# Tuning a minibinder against an actinomycete VOC domain protein

The target, a VOC domain-containing protein from Actinomycetes: MSPNALWLPYQVSDVDSAVRYFTDHIGLSQVDEWRRDGEHGAVLRVADGAYLEFVSPQMGSQPETVVPLAFELSSVREVDELFIRWSPSDEDIVHRPHTYPRGHYGFELRGGPAGAHVMVWSES

The starting 89-residue minibinder: GDDDDFFDDFYEQGVSFNVPYEGDDLDEALARGRAAAERVRQVLEILYRMQVEARGRGDLVAEVTPSVRLNPEEKQVKLSLLITIEPEN

Predicted complex (target, then binder):
Amino acid sequence: MSPNALWLPYQVSDVDSAVRYFTDHIGLSQVDEWRRDGEHGAVLRVADGAYLEFVSPQMGSQPETVVPLAFELSSVREVDELFIRWSPSDEDIVHRPHTYPRGHYGFELRGGPAGAHVMVWSES
Amino acid sequence: GDDDDFFDDFYEQGVSFNVPYEGDDLDEALARGRAAAERVRQVLEILYRMQVEARGRGDLVAEVTPSVRLNPEEKQVKLSLLITIEPEN
Repeated sequence: MSPNALWLPYQVSDVDSAVRYFTDHIGLSQVDEWRRDGEHGAVLRVADGAYLEFVSPQMGSQPETVVPLAFELSSVREVDELFIRWSPSDEDIVHRPHTYPRGHYGFELRGGPAGAHVMVWSES
Repeated sequence: GDDDDFFDDFYEQGVSFNVPYEGDDLDEALARGRAAAERVRQVLEILYRMQVEARGRGDLVAEVTPSVRLNPEEKQVKLSLLITIEPEN
């Protein structure tokens, strides 16, 4: 079963400039924005089921990955089933399935293709 | 070392996801899927090019190859993108 959505979470120092580049030159539409606790973020819709997210860094830099990939599944059950079937080695686990502070349920692995971190999550 | 014959400088990553569609017009569903895949291709290519430059690897070329497949039984279009990053020479 393939994911229901692809998220491209990307850290940038200037969220407004990143958003303007994609809205003005690529023609994407912004569908969300927030500013809180020194964090500035925005979400652009790339296509149905595909989103680009820019977040200003606040507490640290991104790990050394090419581009982080995040996949949204339909349910908590599918997240758990995928993790079990994947059976990642302990050294590749950044986070086992758990509820993130914002209420999303998911896991995160390192060591993906081209060194990418891969996140898998669902609404809970 | 002994990795000189392998693709140490070659990176390949596949991503895919499904997008539901409505109606029975399969040509329209494919056309919308191809347009969506092209937008995702464009954005991914920009992001990967930015990333290789940020890592000091401007010697690498990032390319993204889209493909689209209908699944009429599930009323979904599967968008697949292959990202390749390799030396120019």

The site is largely hydrophobic, taking in target strand residues L6, L8, V46, L69 and F71, helix residues F22 and I26, and loops around P3, V67 and A114. The binder meets it with its first strand and second helix.

All structures and outcomes here are computed, not measured. Each round is compared with the parent sequence, the best design up to that point.

## Round 1: I46L/T65E/L81F

What happens when one interface residue changes along with two that make no steady target contact? Binder I46 rests against target Y21, F22 and I26.

Prediction: The variant comes out ahead and becomes the parent sequence. L46 keeps target F22 and I26, while E65 and F81 stay off the interface. Elsewhere, contacts with target L6, L28 and T65 appear, and binder L47 loses target L8 and L52. The helix may settle differently, but no single substitution can take the credit.

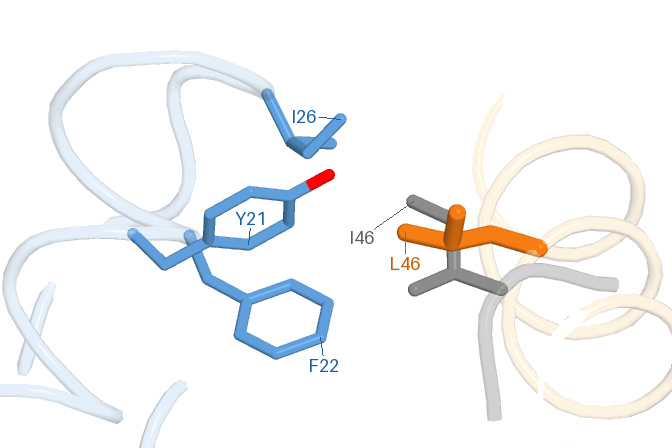
I46L beside target Y21, F22 and I26, with the old side chain gray, the new one orange and target residues blue. Only one of the repeated predictions is pictured each time, with dashes for its possible hydrogen bonds; the description keeps to bonds found in a majority of the models.

## Round 2: R39E/V40A/L44S

Can the helix take a charge reversal and two smaller side chains? Binder R39 hydrogen-bonds to the backbone of target V46, V40 touches that same residue, and L44 meets target L8.

Prediction: The effect is strongly negative, with no reliable binding pose. Glutamate cannot donate arginine's hydrogen bond, and alanine and serine probably leave hydrophobic surface uncovered.

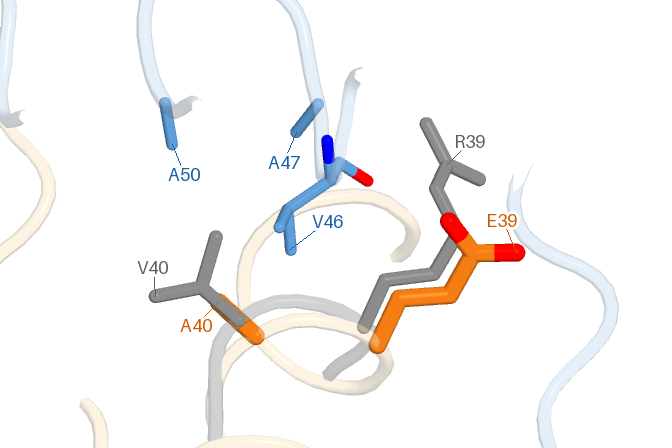
R39E/V40A overlaid on the parent pose, near target V46, A47 and A50.

## Round 3: Q13F/N18F/R39Q

How do two phenylalanines on the strand fare alongside a glutamine on the helix? Binder Q13 touches target P3's distant counterpart P113, N18 pairs backbone to backbone with target P3, and R39 bonds to target V46.

Prediction: The variant falls far behind, and its placement becomes uncertain. With three changes and no dependable contacts, the cause stays open.

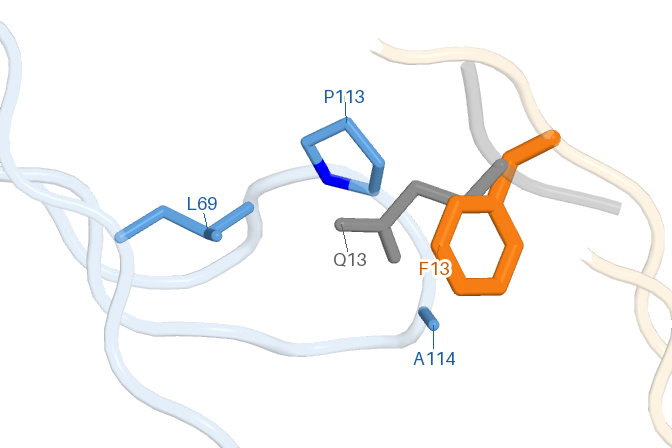
Q13F overlaid on the parent pose, near target L69, P113 and A114.

## Round 4: Q13L/V40I

Would more aliphatic bulk suit the site? Binder Q13 lies against target P113, and V40 against target V46.

Prediction: Affinity is expected to drop sharply, and no clear pose emerges. Isoleucine may crowd position 40, or leucine may fit position 13 poorly.

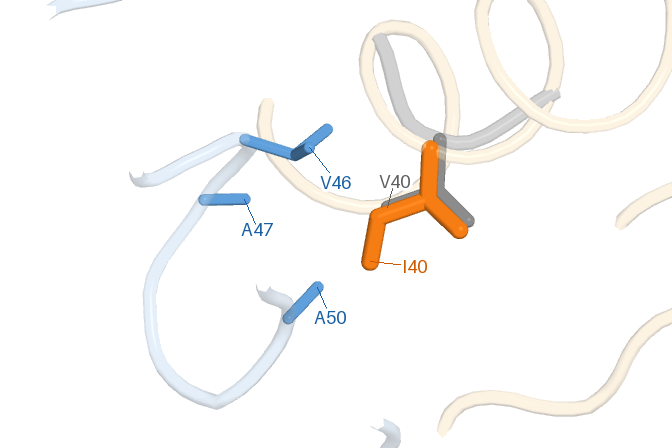
V40I near target V46, A47 and A50.

## Round 5: Q13F/G14A

What about phenylalanine at 13 with alanine next door? Binder Q13 contacts target P113, while G14 has no steady partner.

Prediction: The pair is computed to be highly favorable and joins the parent sequence. F13 covers target P113 and A114, and binder Q51 gains a hydrogen bond to the A114 backbone. Aromatic rings sit well against proline, and A14, still off the interface, may stiffen the strand. Either could contribute, and round 3's loss now seems to reflect the company Q13F kept.

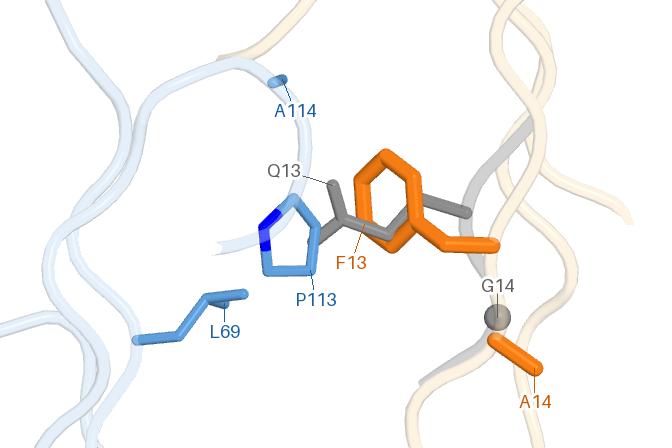
Q13F/G14A near target L69, P113 and A114.

## Round 6: N18H/Q51L

Are two amides replaceable? Binder N18 pairs with target P3. Q51 lies along target T65, V66 and V67 and hydrogen-bonds to the backbones of V67 and A114.

Prediction: The effect is heavily negative, leaving the pose unresolved. Leucine's side chain cannot hydrogen-bond, so a bridge between two target loops is probably lost.

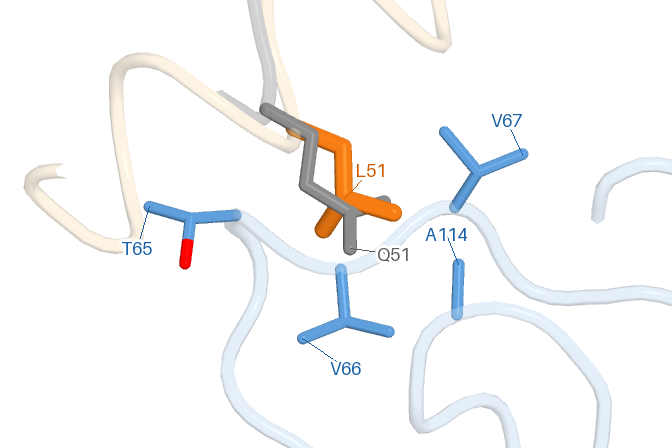
Q51L overlaid on the parent pose, near target T65, V66, V67 and A114.

## Round 7: Q51N/R55A

Will shorter side chains serve here? Binder Q51 links target V67 and A114, whereas R55 only grazes target T65 and V66.

Prediction: This pair comes out far behind, without a convincing complex. Asparagine keeps the amide but, one carbon shorter, may not reach both loops.

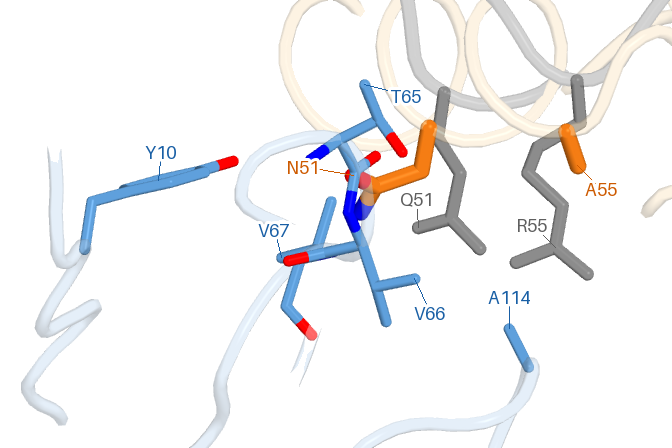
Q51N/R55A overlaid on the parent pose, near target Y10, T65, V66, V67 and A114.

## Round 8: N18F/Q51N

What if asparagine at 51 comes with phenylalanine at 18? Binder N18 holds the backbone of target P3, and Q51 those of target V67 and A114.

Prediction: Computed affinity falls steeply, and docking is uncertain. Both substitutions have appeared in earlier losses, so either could be responsible.

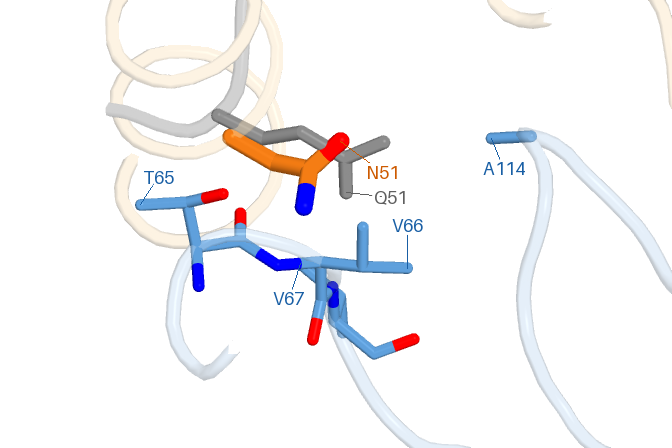
Q51N overlaid on the parent pose, near target T65, V66, V67 and A114.

## Round 9: R32D/A36V/Y48F

How sensitive are the helix's lighter contacts? Binder R32 has no steady partner, A36 brushes target A47, and Y48 leans on target V67.

Prediction: The combination is computed to be very unfavorable, with no settled pose. Phenylalanine keeps the ring, so the old contacts explain little. Aspartate and valine, both poor helix formers, may be involved.

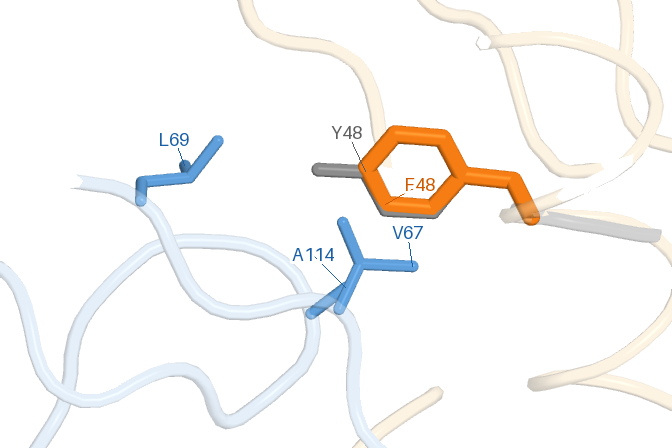
Y48F overlaid on the parent pose, near target V67, L69 and A114.

## Round 10: V19L/Y48E

Can a longer strand residue and an acidic helix residue fit? Binder V19 touches target D48, and Y48 covers target V67.

Prediction: The variant lands well behind its parent, with no trustworthy placement. A charge is plausibly a poor substitute for a ring against valine.

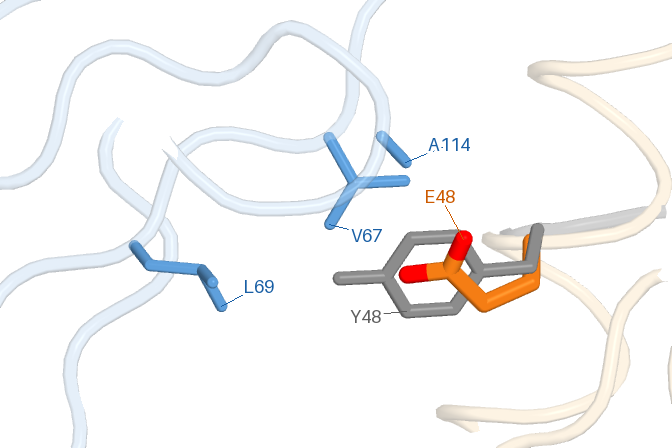
Y48E overlaid on the parent pose, near target V67, L69 and A114.

## Round 11: L47V/Y48V/Q51V

What do three valines do to the helix? Binder L47 contacts target Y10 and F22, Y48 meets target V67, and Q51 bridges the two target loops.

Prediction: A large loss of affinity is expected, and the pose is undefined. Valine is shorter than all three, offers no side-chain hydrogen bonds and tends to weaken helices.

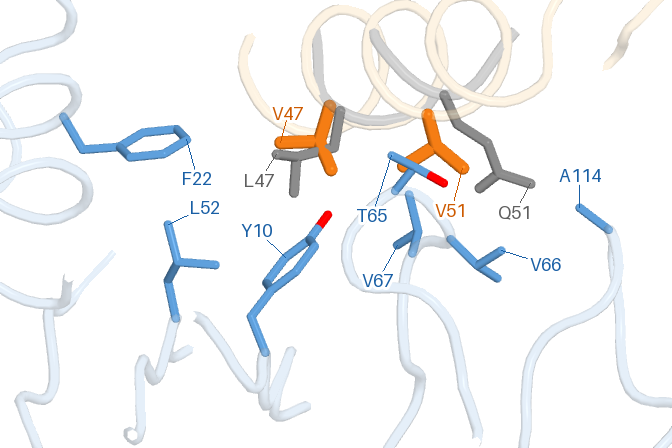
L47V/Q51V overlaid on the parent pose, near target Y10, F22, L52 and V67.

## Round 12: F7E/R39P/L46R

Is there room for two new charges and a proline? Binder F7 is off the interface, R39 now only skims target G27, L28 and V46, and L46 rests on target I26.

Prediction: The effect is sharply negative, and no firm pose results. Proline likely disrupts the helix, while arginine brings charge to a hydrophobic patch.

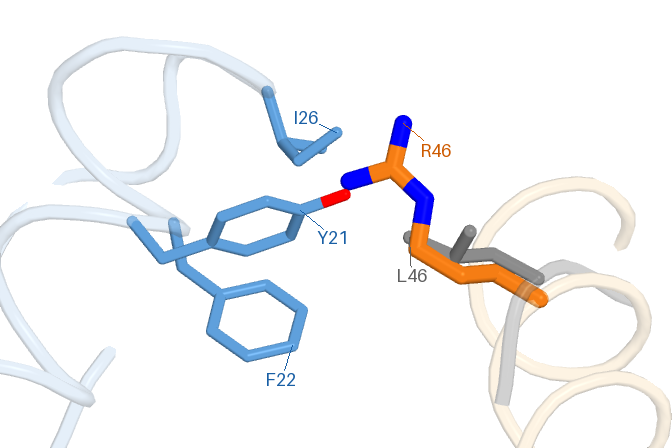
L46R overlaid on the parent pose, near target Y21, F22 and I26.

## Round 13: Y11L/A36F/R55T

Can bulk be redistributed around the rim? Binder Y11 sits on target A114, while A36 lightly touches target A47 and R55 target T65 and V66.

Prediction: The design trails by a wide margin, its binding mode unclear. Leucine may cover the loop less well, or phenylalanine may be too large at 36.

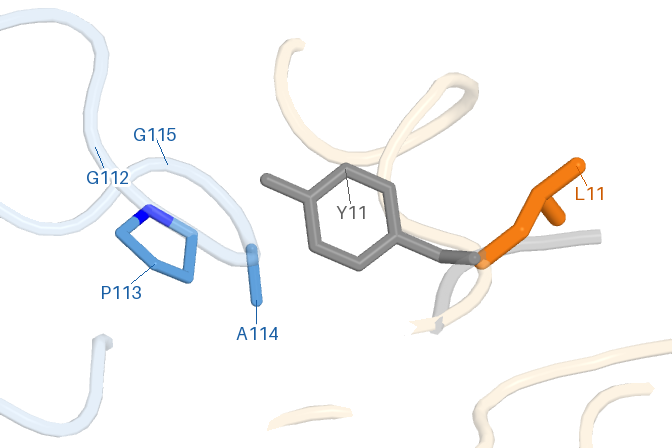
Y11L overlaid on the parent pose, near target P113 and A114.

## Round 14: Y11S/L44W/Y48F

What follows from replacing two tyrosines and adding tryptophan? Binder Y11, L44 and Y48 contact target A114, L8 and V67, respectively.

Prediction: The trio is computed to be deeply unfavorable and yields no credible pose. Serine probably uncovers target A114, and tryptophan may overfill the space beside target L8.

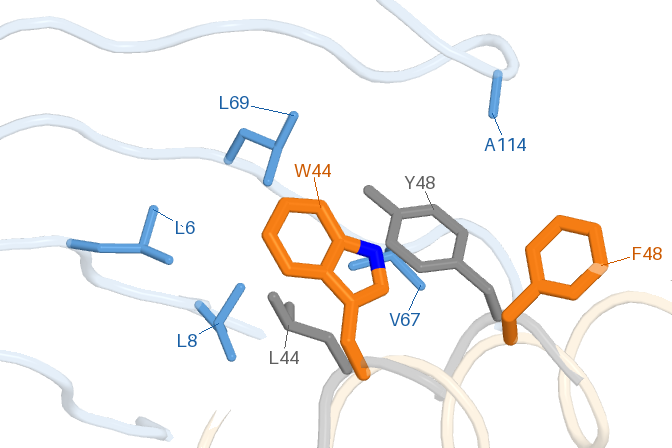
L44W/Y48F overlaid on the parent pose, near target L6, L8, V67 and L69.

## Round 15: V19A/L47Y

Would an aromatic residue suit aromatic neighbors? Binder L47 nestles against target Y10 and F22, while V19 meets target D48.

Prediction: Modelled affinity plunges, with no well-defined complex. Tyrosine may be too bulky and polar here, though trimming V19 could also matter.

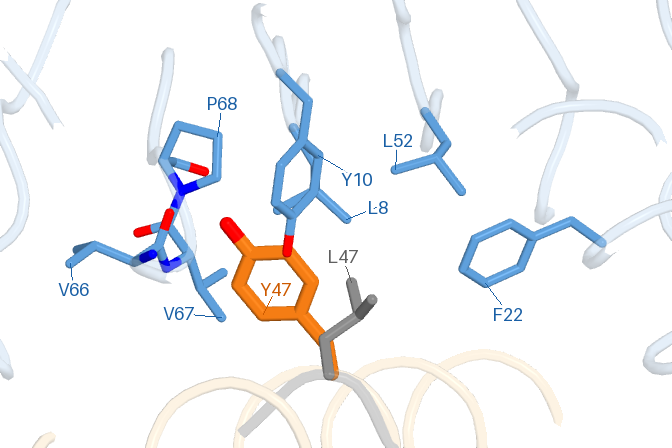
L47Y overlaid on the parent pose, near target L8, Y10, F22 and L52.

## Round 16: Y11R/F13E/Q51E

How does the target's A114 loop respond to charge? Binder Y11 and F13 lie against it, and Q51 bonds to its backbone.

Prediction: The variant finishes far behind and lacks a reliable pose. Two rings are gone, and glutamate cannot donate hydrogen bonds as glutamine does, all plausible costs.

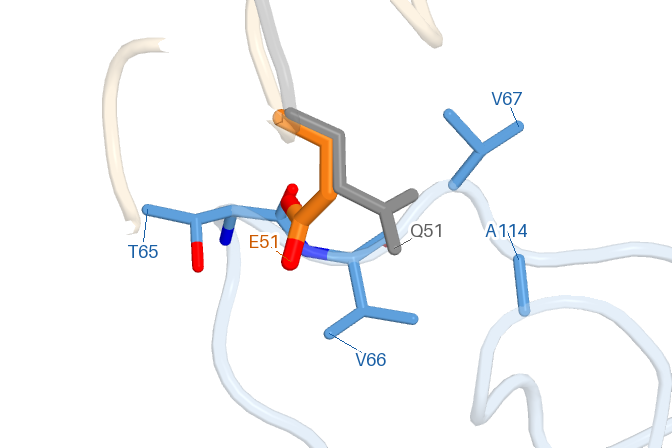
Q51E overlaid on the parent pose, near target T65, V66, V67 and A114.

## Round 17: N18Q/V43F

Can two contact residues grow? Binder N18 pairs with target P3, and V43 sits against target L28 and V46.

Prediction: The changes are expected to reduce affinity greatly, and the pose is in doubt. Glutamine could keep a backbone bond, making crowding by F43 a reasonable suspect.

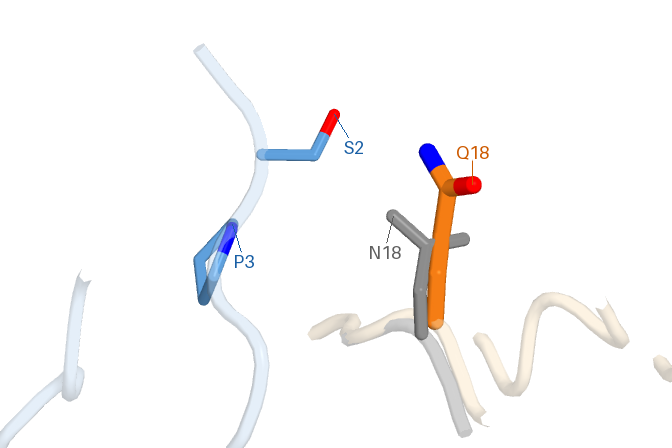
N18Q overlaid on the parent pose, near target S2 and P3.

## Round 18: F17Y/R39A

What comes of adding a hydroxyl and trimming an arginine? Binder F17 contacts target P3, A5, L6, G49 and A50, while R39 skims target G27, L28 and V46.

Prediction: The effect is strongly negative. Y17 keeps all those partners and hydrogen-bonds to the backbone of target D48, which also gains a salt bridge with binder R32. A39 just brushes target V46 and A47, and target F22 trades binder L47 for L46. These contacts do not explain the drop.

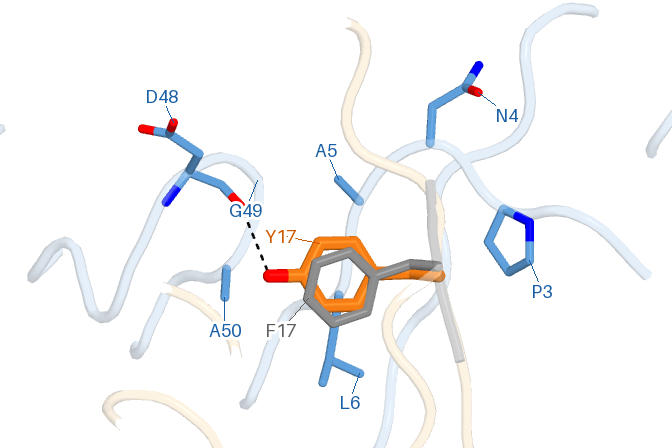
F17Y near target P3, A5, L6, D48, G49 and A50.

## Round 19: F13Q/A36L

What if glutamine returns to 13 while 36 grows? Binder F13 covers target P113 and A114, and A36 grazes target A47.

Prediction: The pair is computed to be much less favorable, with no secure pose. That fits a role for the ring, although leucine may also crowd position 36.

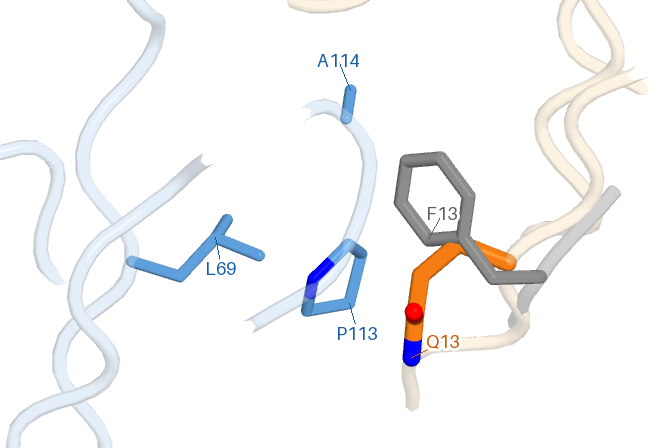
F13Q overlaid on the parent pose, near target L69, P113 and A114.

## What this target wants from a binder

The best design comes from round 5 and carries Q13F/G14A/I46L/T65E/L81F. It is predicted to be far ahead of the start, with a confidently modelled interface.

Its sequence: GDDDDFFDDFYEFAVSFNVPYEGDDLDEALARGRAAAERVRQVLELLYRMQVEARGRGDLVAEVEPSVRLNPEEKQVKLSFLITIEPEN

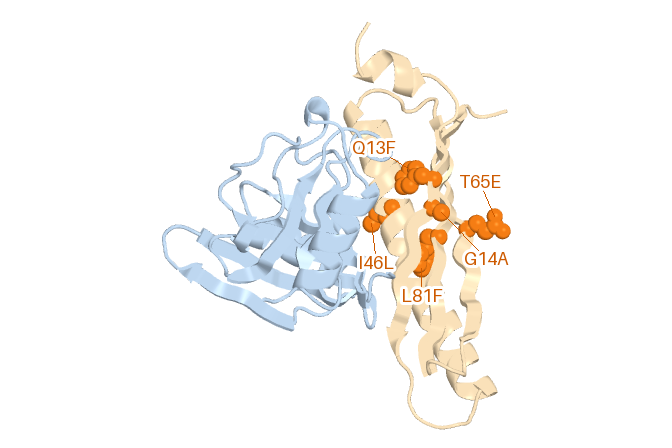
The final complex, target pale blue and binder pale orange, with changed side chains as orange spheres.

On the binder's strand, the predictions favor aromatic Y11 and F13 against the target's P113/A114 loop, V15 against target L69 and F71, and F17 beside target L6. N18 and V19 complete that edge against target P3 and D48.

On the helix, they favor medium aliphatic side chains at 43, 44, 46 and 47, with Y48 over target V67. Glutamine at 51 appears to have the reach and hydrogen-bonding ability to join two target loops.

They disfavor variants that put charge on hydrophobic contacts, place proline in the helix, enlarge A36, V43, L44 or L47, or replace N18 or Q51. Every substitution was tested in combination, so these preferences remain inferences.